Scientist: The target is a nucleotidyltransferase from Achromobacter, or possibly one domain of it: MNQLNDSQFEILREMALRNLKFLVVGGWAVNLHGAHRPTKDLDIWVSESRTDMNALEESLTFSGIAWDAAALCCQELHGPKNIARIGPPVDVDIVSQLNGLVFEDSLDRLEWFIVDGLRLPVICKNHLIITKSKSEGQKHLDDVHALRS

The starting design is a 93-residue minibinder: MSLEELFEELVKEEESELARRYLAAFKKVLEILKRYGSEESIEAAKKGLRLFKKILEEAPEKQLKRVVDNFEQQAPQSIEKIKEEYRERLRRQ

Structure prediction before any mutation:
């Protein structure tokens, strides 16, 4: 079973404490829905609202991310790629857009999971399958099969 | 309130070793911001100090230690980034 590293745990905890609108997506979400494959990065889909962006910056800073790096992450989420990557040892990727999906629709269908004592909002299984169905590689095909079981 | 005034207020108010470590590292960044910082960078640093004050007031010691350890490790890179941004501004002029 995968475990959150300390940074991933603290980031999620701080986001939850501030009622930030977000969804756990990617490999962590696949595993929470029943697959069992290695995953390193924590992938988070966040709301684009000004309130949630401010809450994100505070969450990152309280978790231990330096204030300038936290500000840069929020800036990058409004940039042309809509992604901020925080590399090792944190290993968190944050996105503000996810192809083929509308954030509010996915948020309305979130599924709650308990991970390391945290109640986490996770993208629903059906929407997760949508994100995986256009991906290449055996790992994505295995993910779709596991999610449909 | 200026960045320096906010910084000096926190120095006077803090008695913990962790707070002193953070503020010592921040002072190095502050000195570089005084010479090379944009208005935007200075405002971001003020927000960073206000958030650190909240962390001191609200966070458990373990969380505070993580924040301090990480900032000490990152501060030299923050300094180099401020200098490079300044050089870029000069090249555009």
């Amino acid at each position: 079973m995968n475990q959150l590293n300390d940074s991933q745990f603290e980031i999620l905890r701080e986001m939850a404490l501030r009622n930030l609108k977000f969804l756990v997506v990617g490999g962590w979400a696949v595993n929470l829905h029943g697959a069992h494959r290695p995953t390193k990065d924590l992938d988070i889909w966040v709301s684009e609202s000004r309130t949630d962006m401010n809450a994100l910056e505070e969450s990152l800073t309280f978790s231990g991310i330096a204030w300038d790096a936290a500000a840069l992450c929020c800036q990058e989420l409004h940039g042309p790629k809509n992604i901020a990557r925080i590399g090792p040892p944190v290993d968190v990727d944050i996105v503000s857009q996810l192809n083929g999906l509308v954030f509010e629709d996915s948020l309305d269908r979130l599924e709650w999971f308990i991970v390391d004592g945290l109640r986490l909002p996770v993208i629903c299984k059906n929407h997760l399958i949508i994100t995986k169905s256009k991906s290449e590689g055996q790992k994505h095909l295995d993910d779709v099969h596991a999610l449909r079981s | 309130m200026s960045l320096e005034e906010l910084f000096e207020e926190l120095v006077k108010e803090e008695e913990s070793e962790l707070a002193r470590r953070y503020l010592a590292a921040f002072k190095k960044v502050l000195e570089i911001l005084k010479r090379y910082g944009s208005e935007e960078s200075i405002e971001a640093a003020k927000k960073g100090l206000r958030l650190f004050k909240k962390i001191l007031e609200e966070a458990p010691e373990k969380q505070l230690k993580r924040v301090v350890d990480n900032f000490e490790q990152q501060a030299p890179q923050s300094i180099e980034k401020i200098k490079e941004e300044y050089r870029e501004r000069l090249r555009r002029q």

How does it sit?

Colleague: The structures are models, and every verdict on binding is a prediction from a computed interface, not a measurement. The binder mainly uses helices 3 and 4. Its F26, A44, A45 and F71 gather around target W67, while its L51 and I55 cover the patch at target T61 and F62. Binder K47 and K54 form salt bridges with target E57 and E58, and helix 4 adds hydrogen bonds.

Scientist: The first round is Q63V, in helix 4. Beneficial, detrimental or neutral?

Colleague: Strongly detrimental, by prediction, so the starting design remains the parent. Glutamine hydrogen-bonds to target E14 and the backbone of target F62. Valine is shorter, has no polar group and only grazes them, which probably explains the loss.

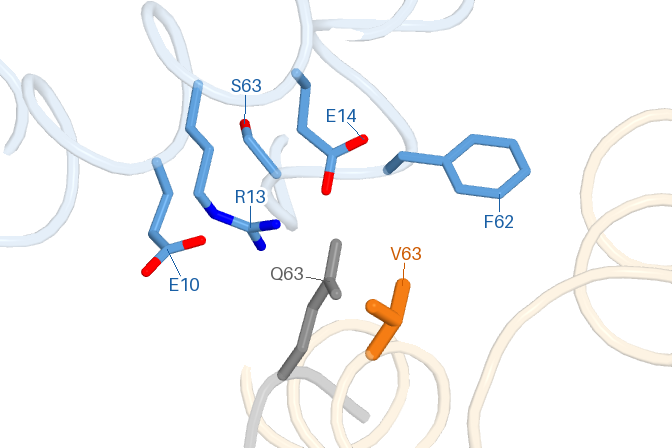
Q63V near target E10, R13, E14, F62 and S63, with the old side chain gray, the new one orange and target residues blue. In every panel, a dashed line is a polar contact in that particular model; a bond that most other predictions lack is treated as absent in the text.

Scientist: Is K81R, also in helix 4, at least as good as the parent?

Colleague: Yes, it is predicted to surpass it, and becomes the new parent. Lysine hardly reaches target L72, whereas arginine forms a salt bridge with target D68. The charge is unchanged, so arginine's reach and broad guanidinium group may be what helps. Binder R66 also gains hydrogen bonds to target S7 and the backbone of target S63.

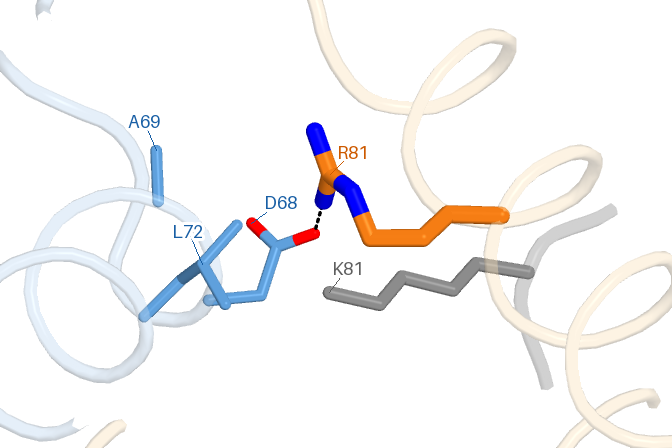
K81R with target D68, A69 and L72.

Scientist: How does K54H, in helix 3, change affinity?

Colleague: It probably lowers it sharply, and the parent stays. Lysine pairs with target E58 and packs against target F62. Histidine, shorter and mostly uncharged, loses the salt bridge and only brushes F62. Binder R66 trades target S7 for a salt bridge with target E10, apparently without making up the difference.

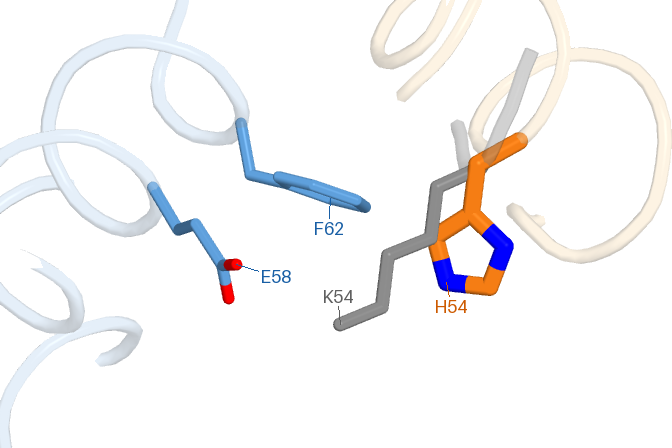
K54H with target E58 and F62.

Scientist: Is S41T, in helix 3, a tighter or looser binder than the parent?

Colleague: Tighter in the model, so it is carried forward. Serine scarcely meets target W67, but threonine packs against it, and binder L33 now does too. The added methyl group plausibly makes a snugger fit around the ring.

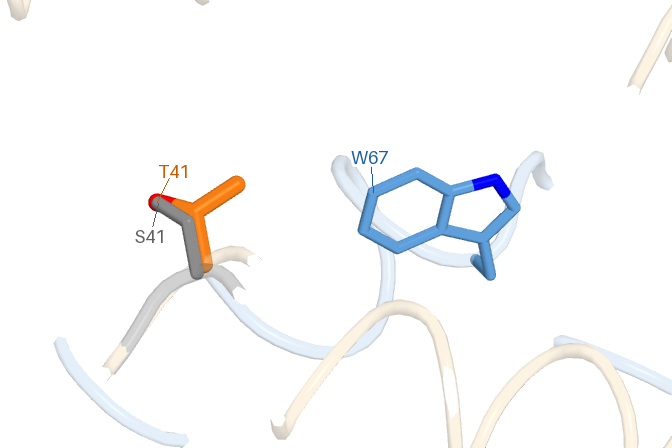
S41T with target W67.

Scientist: Briefly: L51I+F71Y and binding?

Colleague: The pair is predicted to improve it and joins the parent. In helix 3, isoleucine keeps leucine's contacts with target E58 and T61 and adds F62. In helix 4, tyrosine still lies against target W67, now hydrogen-bonds to it, and also reaches target A66. Binder K47 gains a hydrogen bond to target N54. Closer packing and the new hydroxyl could each help, but their shares can't be separated.

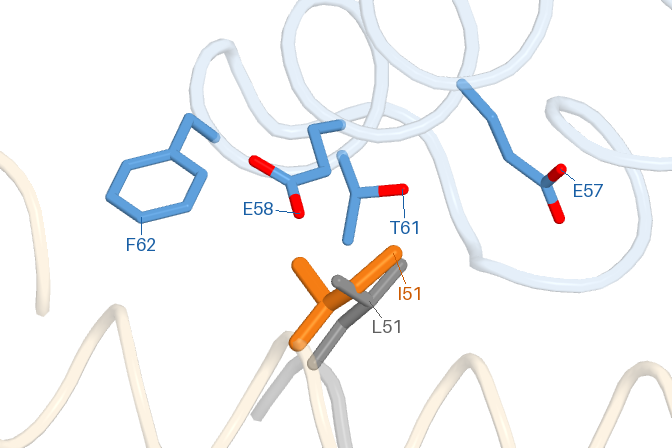
L51I with target E57, E58, T61 and F62.

Scientist: Is the effect of E40K, in helix 3, positive, negative or null?

Colleague: Essentially null, as computed, so the parent keeps E40. Glutamate's hydrogen bond to target Q75 gives way to lysine packing against it. Tolerating a charge reversal suggests that this position asks for little.

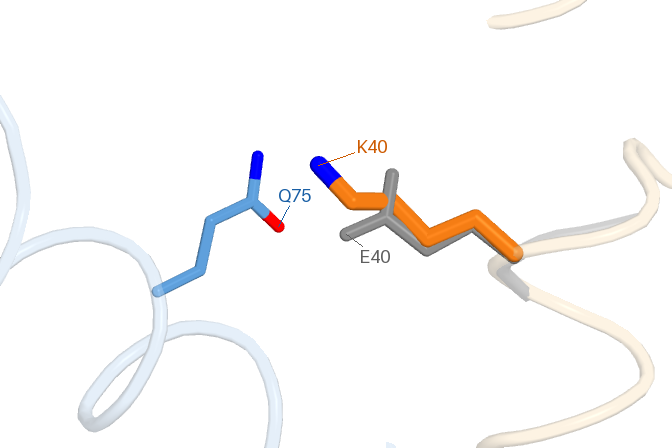
E40K with target Q75.

Scientist: Which label fits A44K, in the same helix: beneficial, detrimental or neutral?

Colleague: The prediction is neutral, and the parent is unchanged. Alanine touches only target W67, while lysine also reaches target A71 and hydrogen-bonds to Q75. However, binder L33 and T41 lose W67, and binder E40 loses Q75. The gains and losses seem to cancel.

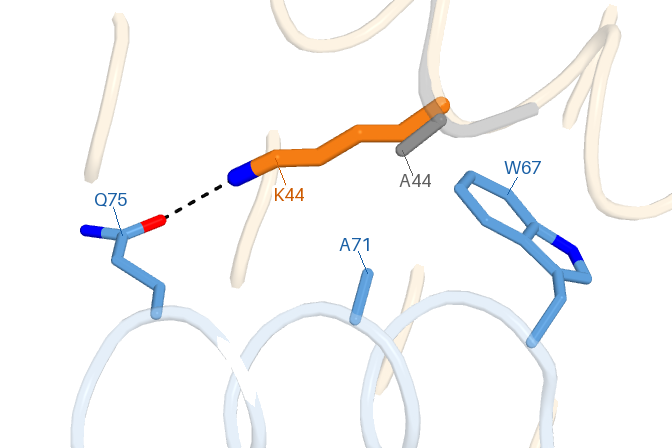
A44K with target W67, A71 and Q75.

Scientist: Does R66V, in helix 4, at least match the parent?

Colleague: No, it is predicted to fall far short and is dropped. Arginine hydrogen-bonds to target S7 and the S63 backbone, whereas valine merely rests against target D6 and E10, a poor chemical match for those acids. Binder Q63 and V67 find new contacts, but binder F26, E40 and K47 lose some. The arginine may therefore help position the whole binder.

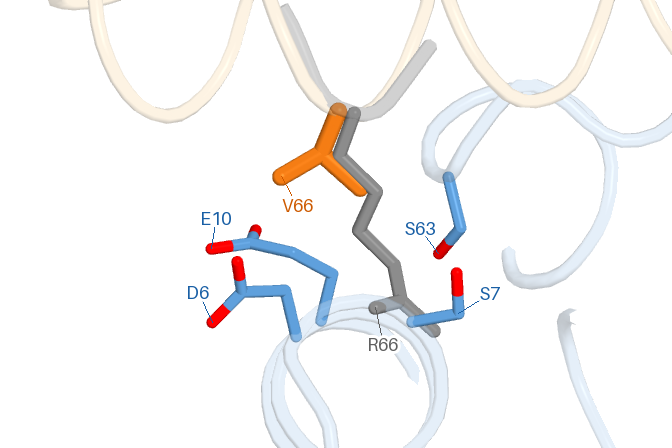
R66V with target D6, S7, E10 and S63, the old binder laid onto the new pose.

Scientist: What does A44I do to affinity?

Colleague: It probably leaves it unchanged, so alanine stays. Isoleucine keeps target W67 and adds target A71, but binder L33 and T41 come away from W67, as they do with lysine. A larger residue here seems to replace its neighbors' packing rather than add to it.

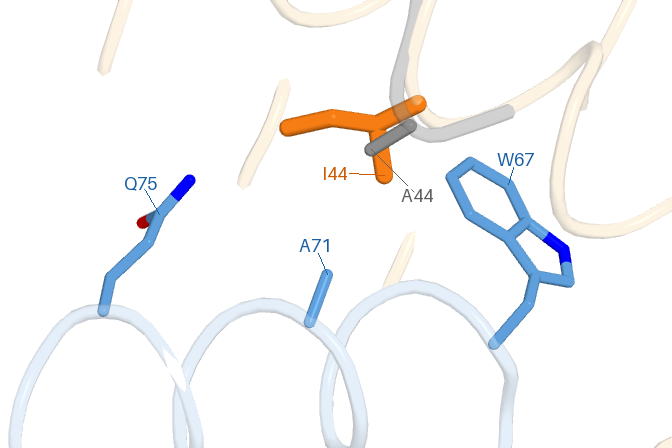
A44I with target W67, A71 and Q75.

Scientist: Is I55L, in helix 3, tighter or looser?

Colleague: Neither: its predicted affinity is about the parent's, and I55 is retained. Isoleucine covers target T61 and F62, and leucine only F62, while binder I51 picks up target E57. Either hydrophobic shape appears to serve.

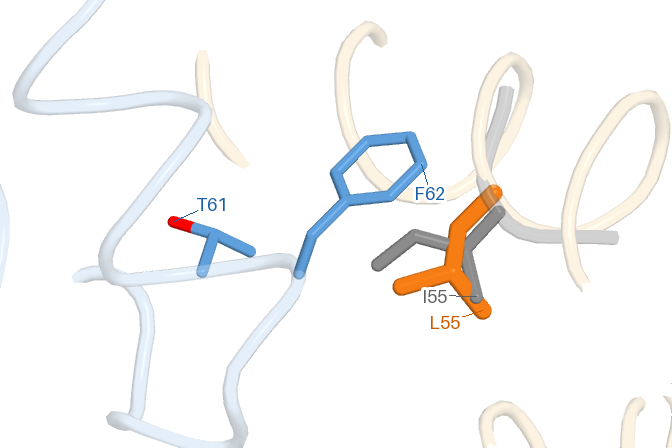
I55L with target T61 and F62.

Scientist: In short, T41V+Y71S and binding?

Colleague: The model says the pair impairs it, so neither is kept. Valine packs against target W67 as threonine does. Serine has no lasting target contact, giving up tyrosine's packing on A66 and W67 and its hydrogen bond. Binder Q74 gains backbone hydrogen bonds to target G64 and A66, while binder E40 loses Q75. The missing ring is the likelier cause, though the mutations come together.

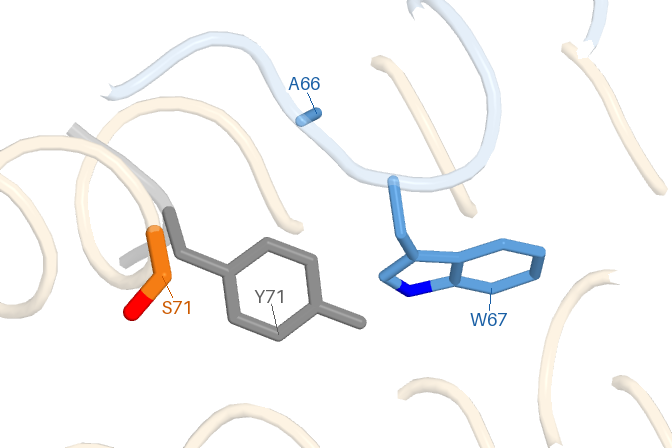
Y71S with target A66 and W67.

Scientist: Is the effect of F26W+K47D positive, negative or null?

Colleague: About null in the prediction, and the parent stands. In helix 2, tryptophan meets target W67 just as phenylalanine does. In helix 3, aspartate gives up lysine's hydrogen bond to target N54 and salt bridge with E57, and puts a negative charge beside that glutamate. Binder I51 gains packing on E57. The contacts don't explain why the expected repulsion costs so little, and one mutation could be masking the other.

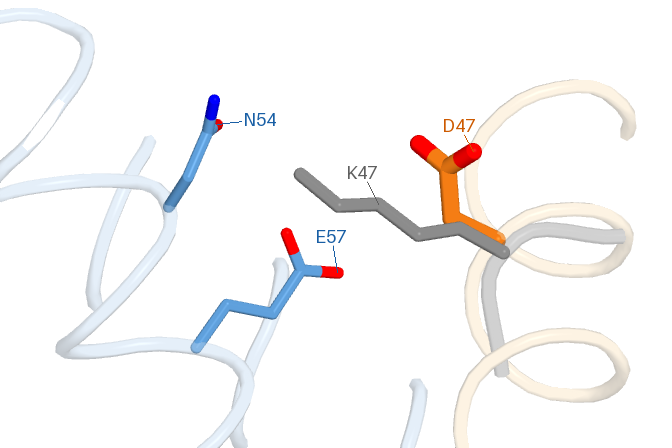
K47D with target N54 and E57.

Scientist: Would you call L33F+Y71F beneficial, detrimental or neutral?

Colleague: Detrimental, as modelled, so both are left behind. At 33, in helix 2, phenylalanine contacts target W67 as leucine does. At 71, it keeps W67 packing but loses the hydrogen bond and target A66. Binder T41 and A44 also lose W67. Crowding at 33, the missing hydroxyl at 71, or both could be responsible.

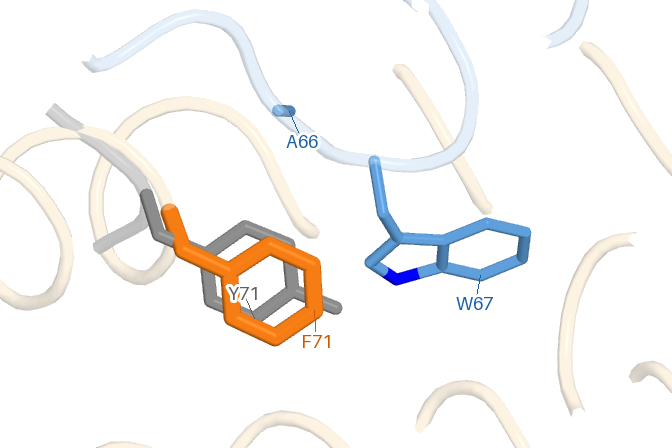
Y71F with target A66 and W67.

Scientist: Is K54F as good as the parent, or better?

Colleague: No, its predicted binding is far weaker, and lysine stays. Phenylalanine preserves packing on target F62 but cannot form the salt bridge with E58. Binder I55 also loses target T61, and binder E40 and K47 lose hydrogen bonds. Together with histidine, this suggests that position 54 needs a long, positively charged side chain.

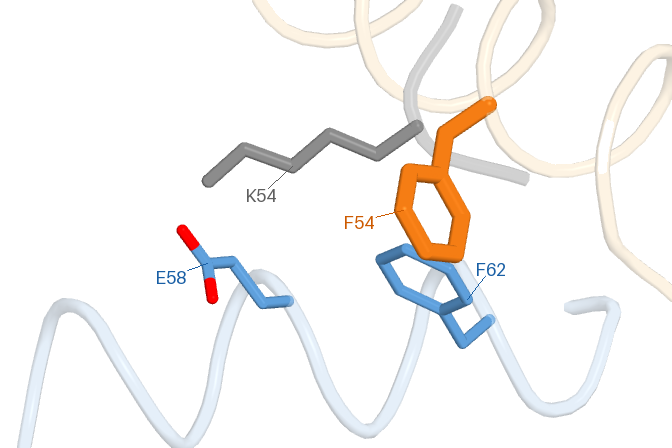
K54F with target E58 and F62.

Scientist: How does T41N affect affinity?

Colleague: Probably very little, and the parent keeps threonine. Asparagine only skims target W67, binder L33 loses that ring, and binder E40 loses target Q75. The contacts don't account for this tolerance, so packing alone may not explain threonine's earlier gain over serine.

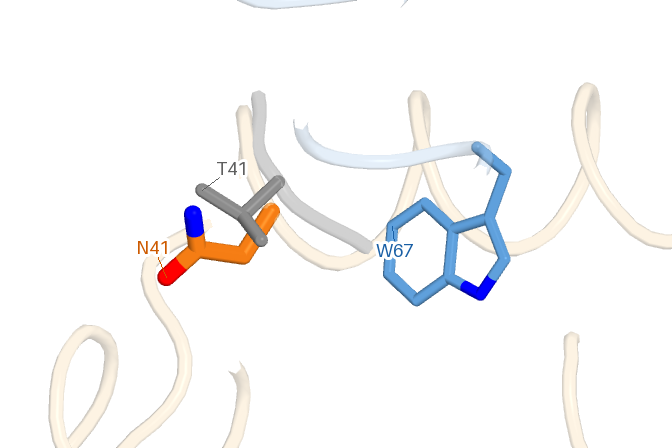
T41N with target W67.

Scientist: Is L33N tighter or looser than the parent?

Colleague: Looser, by prediction, so it is not adopted. Leucine packs against target W67, while asparagine makes no stable target contact, and binder T41 and A44 lose W67 too. Other variants lose the L33 contact at no net cost, so leucine may matter more for supporting the surrounding hydrophobic cluster than for touching the ring itself.

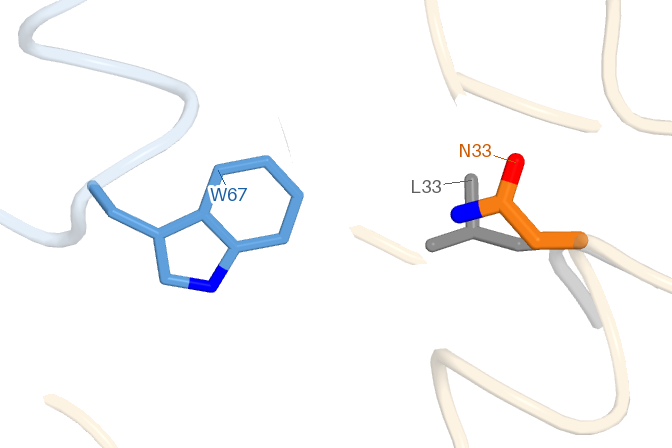
L33N with target W67.

Scientist: Which design is best overall?

Colleague: The one carrying S41T+L51I+F71Y+K81R. It is predicted to bind far better than the start, with a confidently modelled interface.

Its sequence is: MSLEELFEELVKEEESELARRYLAAFKKVLEILKRYGSEETIEAAKKGLRIFKKILEEAPEKQLKRVVDNYEQQAPQSIERIKEEYRERLRRQ

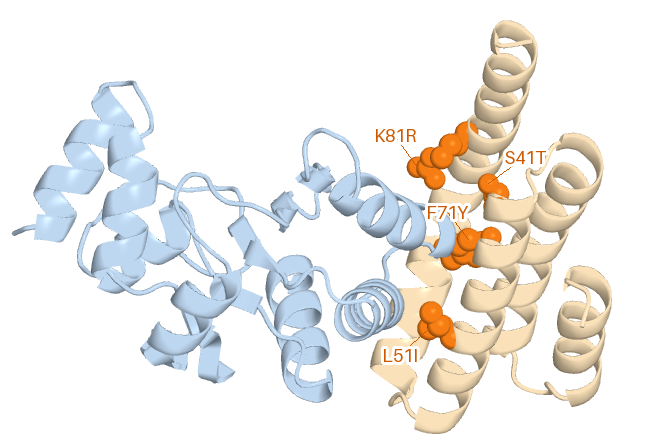
The final complex, with the target pale blue, the binder pale orange and side chains that differ from the start as orange spheres.

Scientist: So what does this target want from a binder?

Colleague: The predictions favor a close hydrophobic fit around target W67, supplied by binder F26, L33, T41, A44, A45 and Y71, and aliphatic side chains at binder 51 and 55 over target T61 and F62. Tyrosine at 71 looks useful, though it is only ever changed alongside another mutation.

They also favor long polar side chains on the binder: K54 for target E58, Q63 for E14 and the F62 backbone, R66 for S7 and the S63 backbone, and R81 for D68. Avoid valine at 63 or 66 and histidine or phenylalanine at 54, which bring the largest predicted losses, and avoid asparagine at 33. Binder positions 40 and 44 appear tolerant, but extra bulk at 44 brings no predicted gain.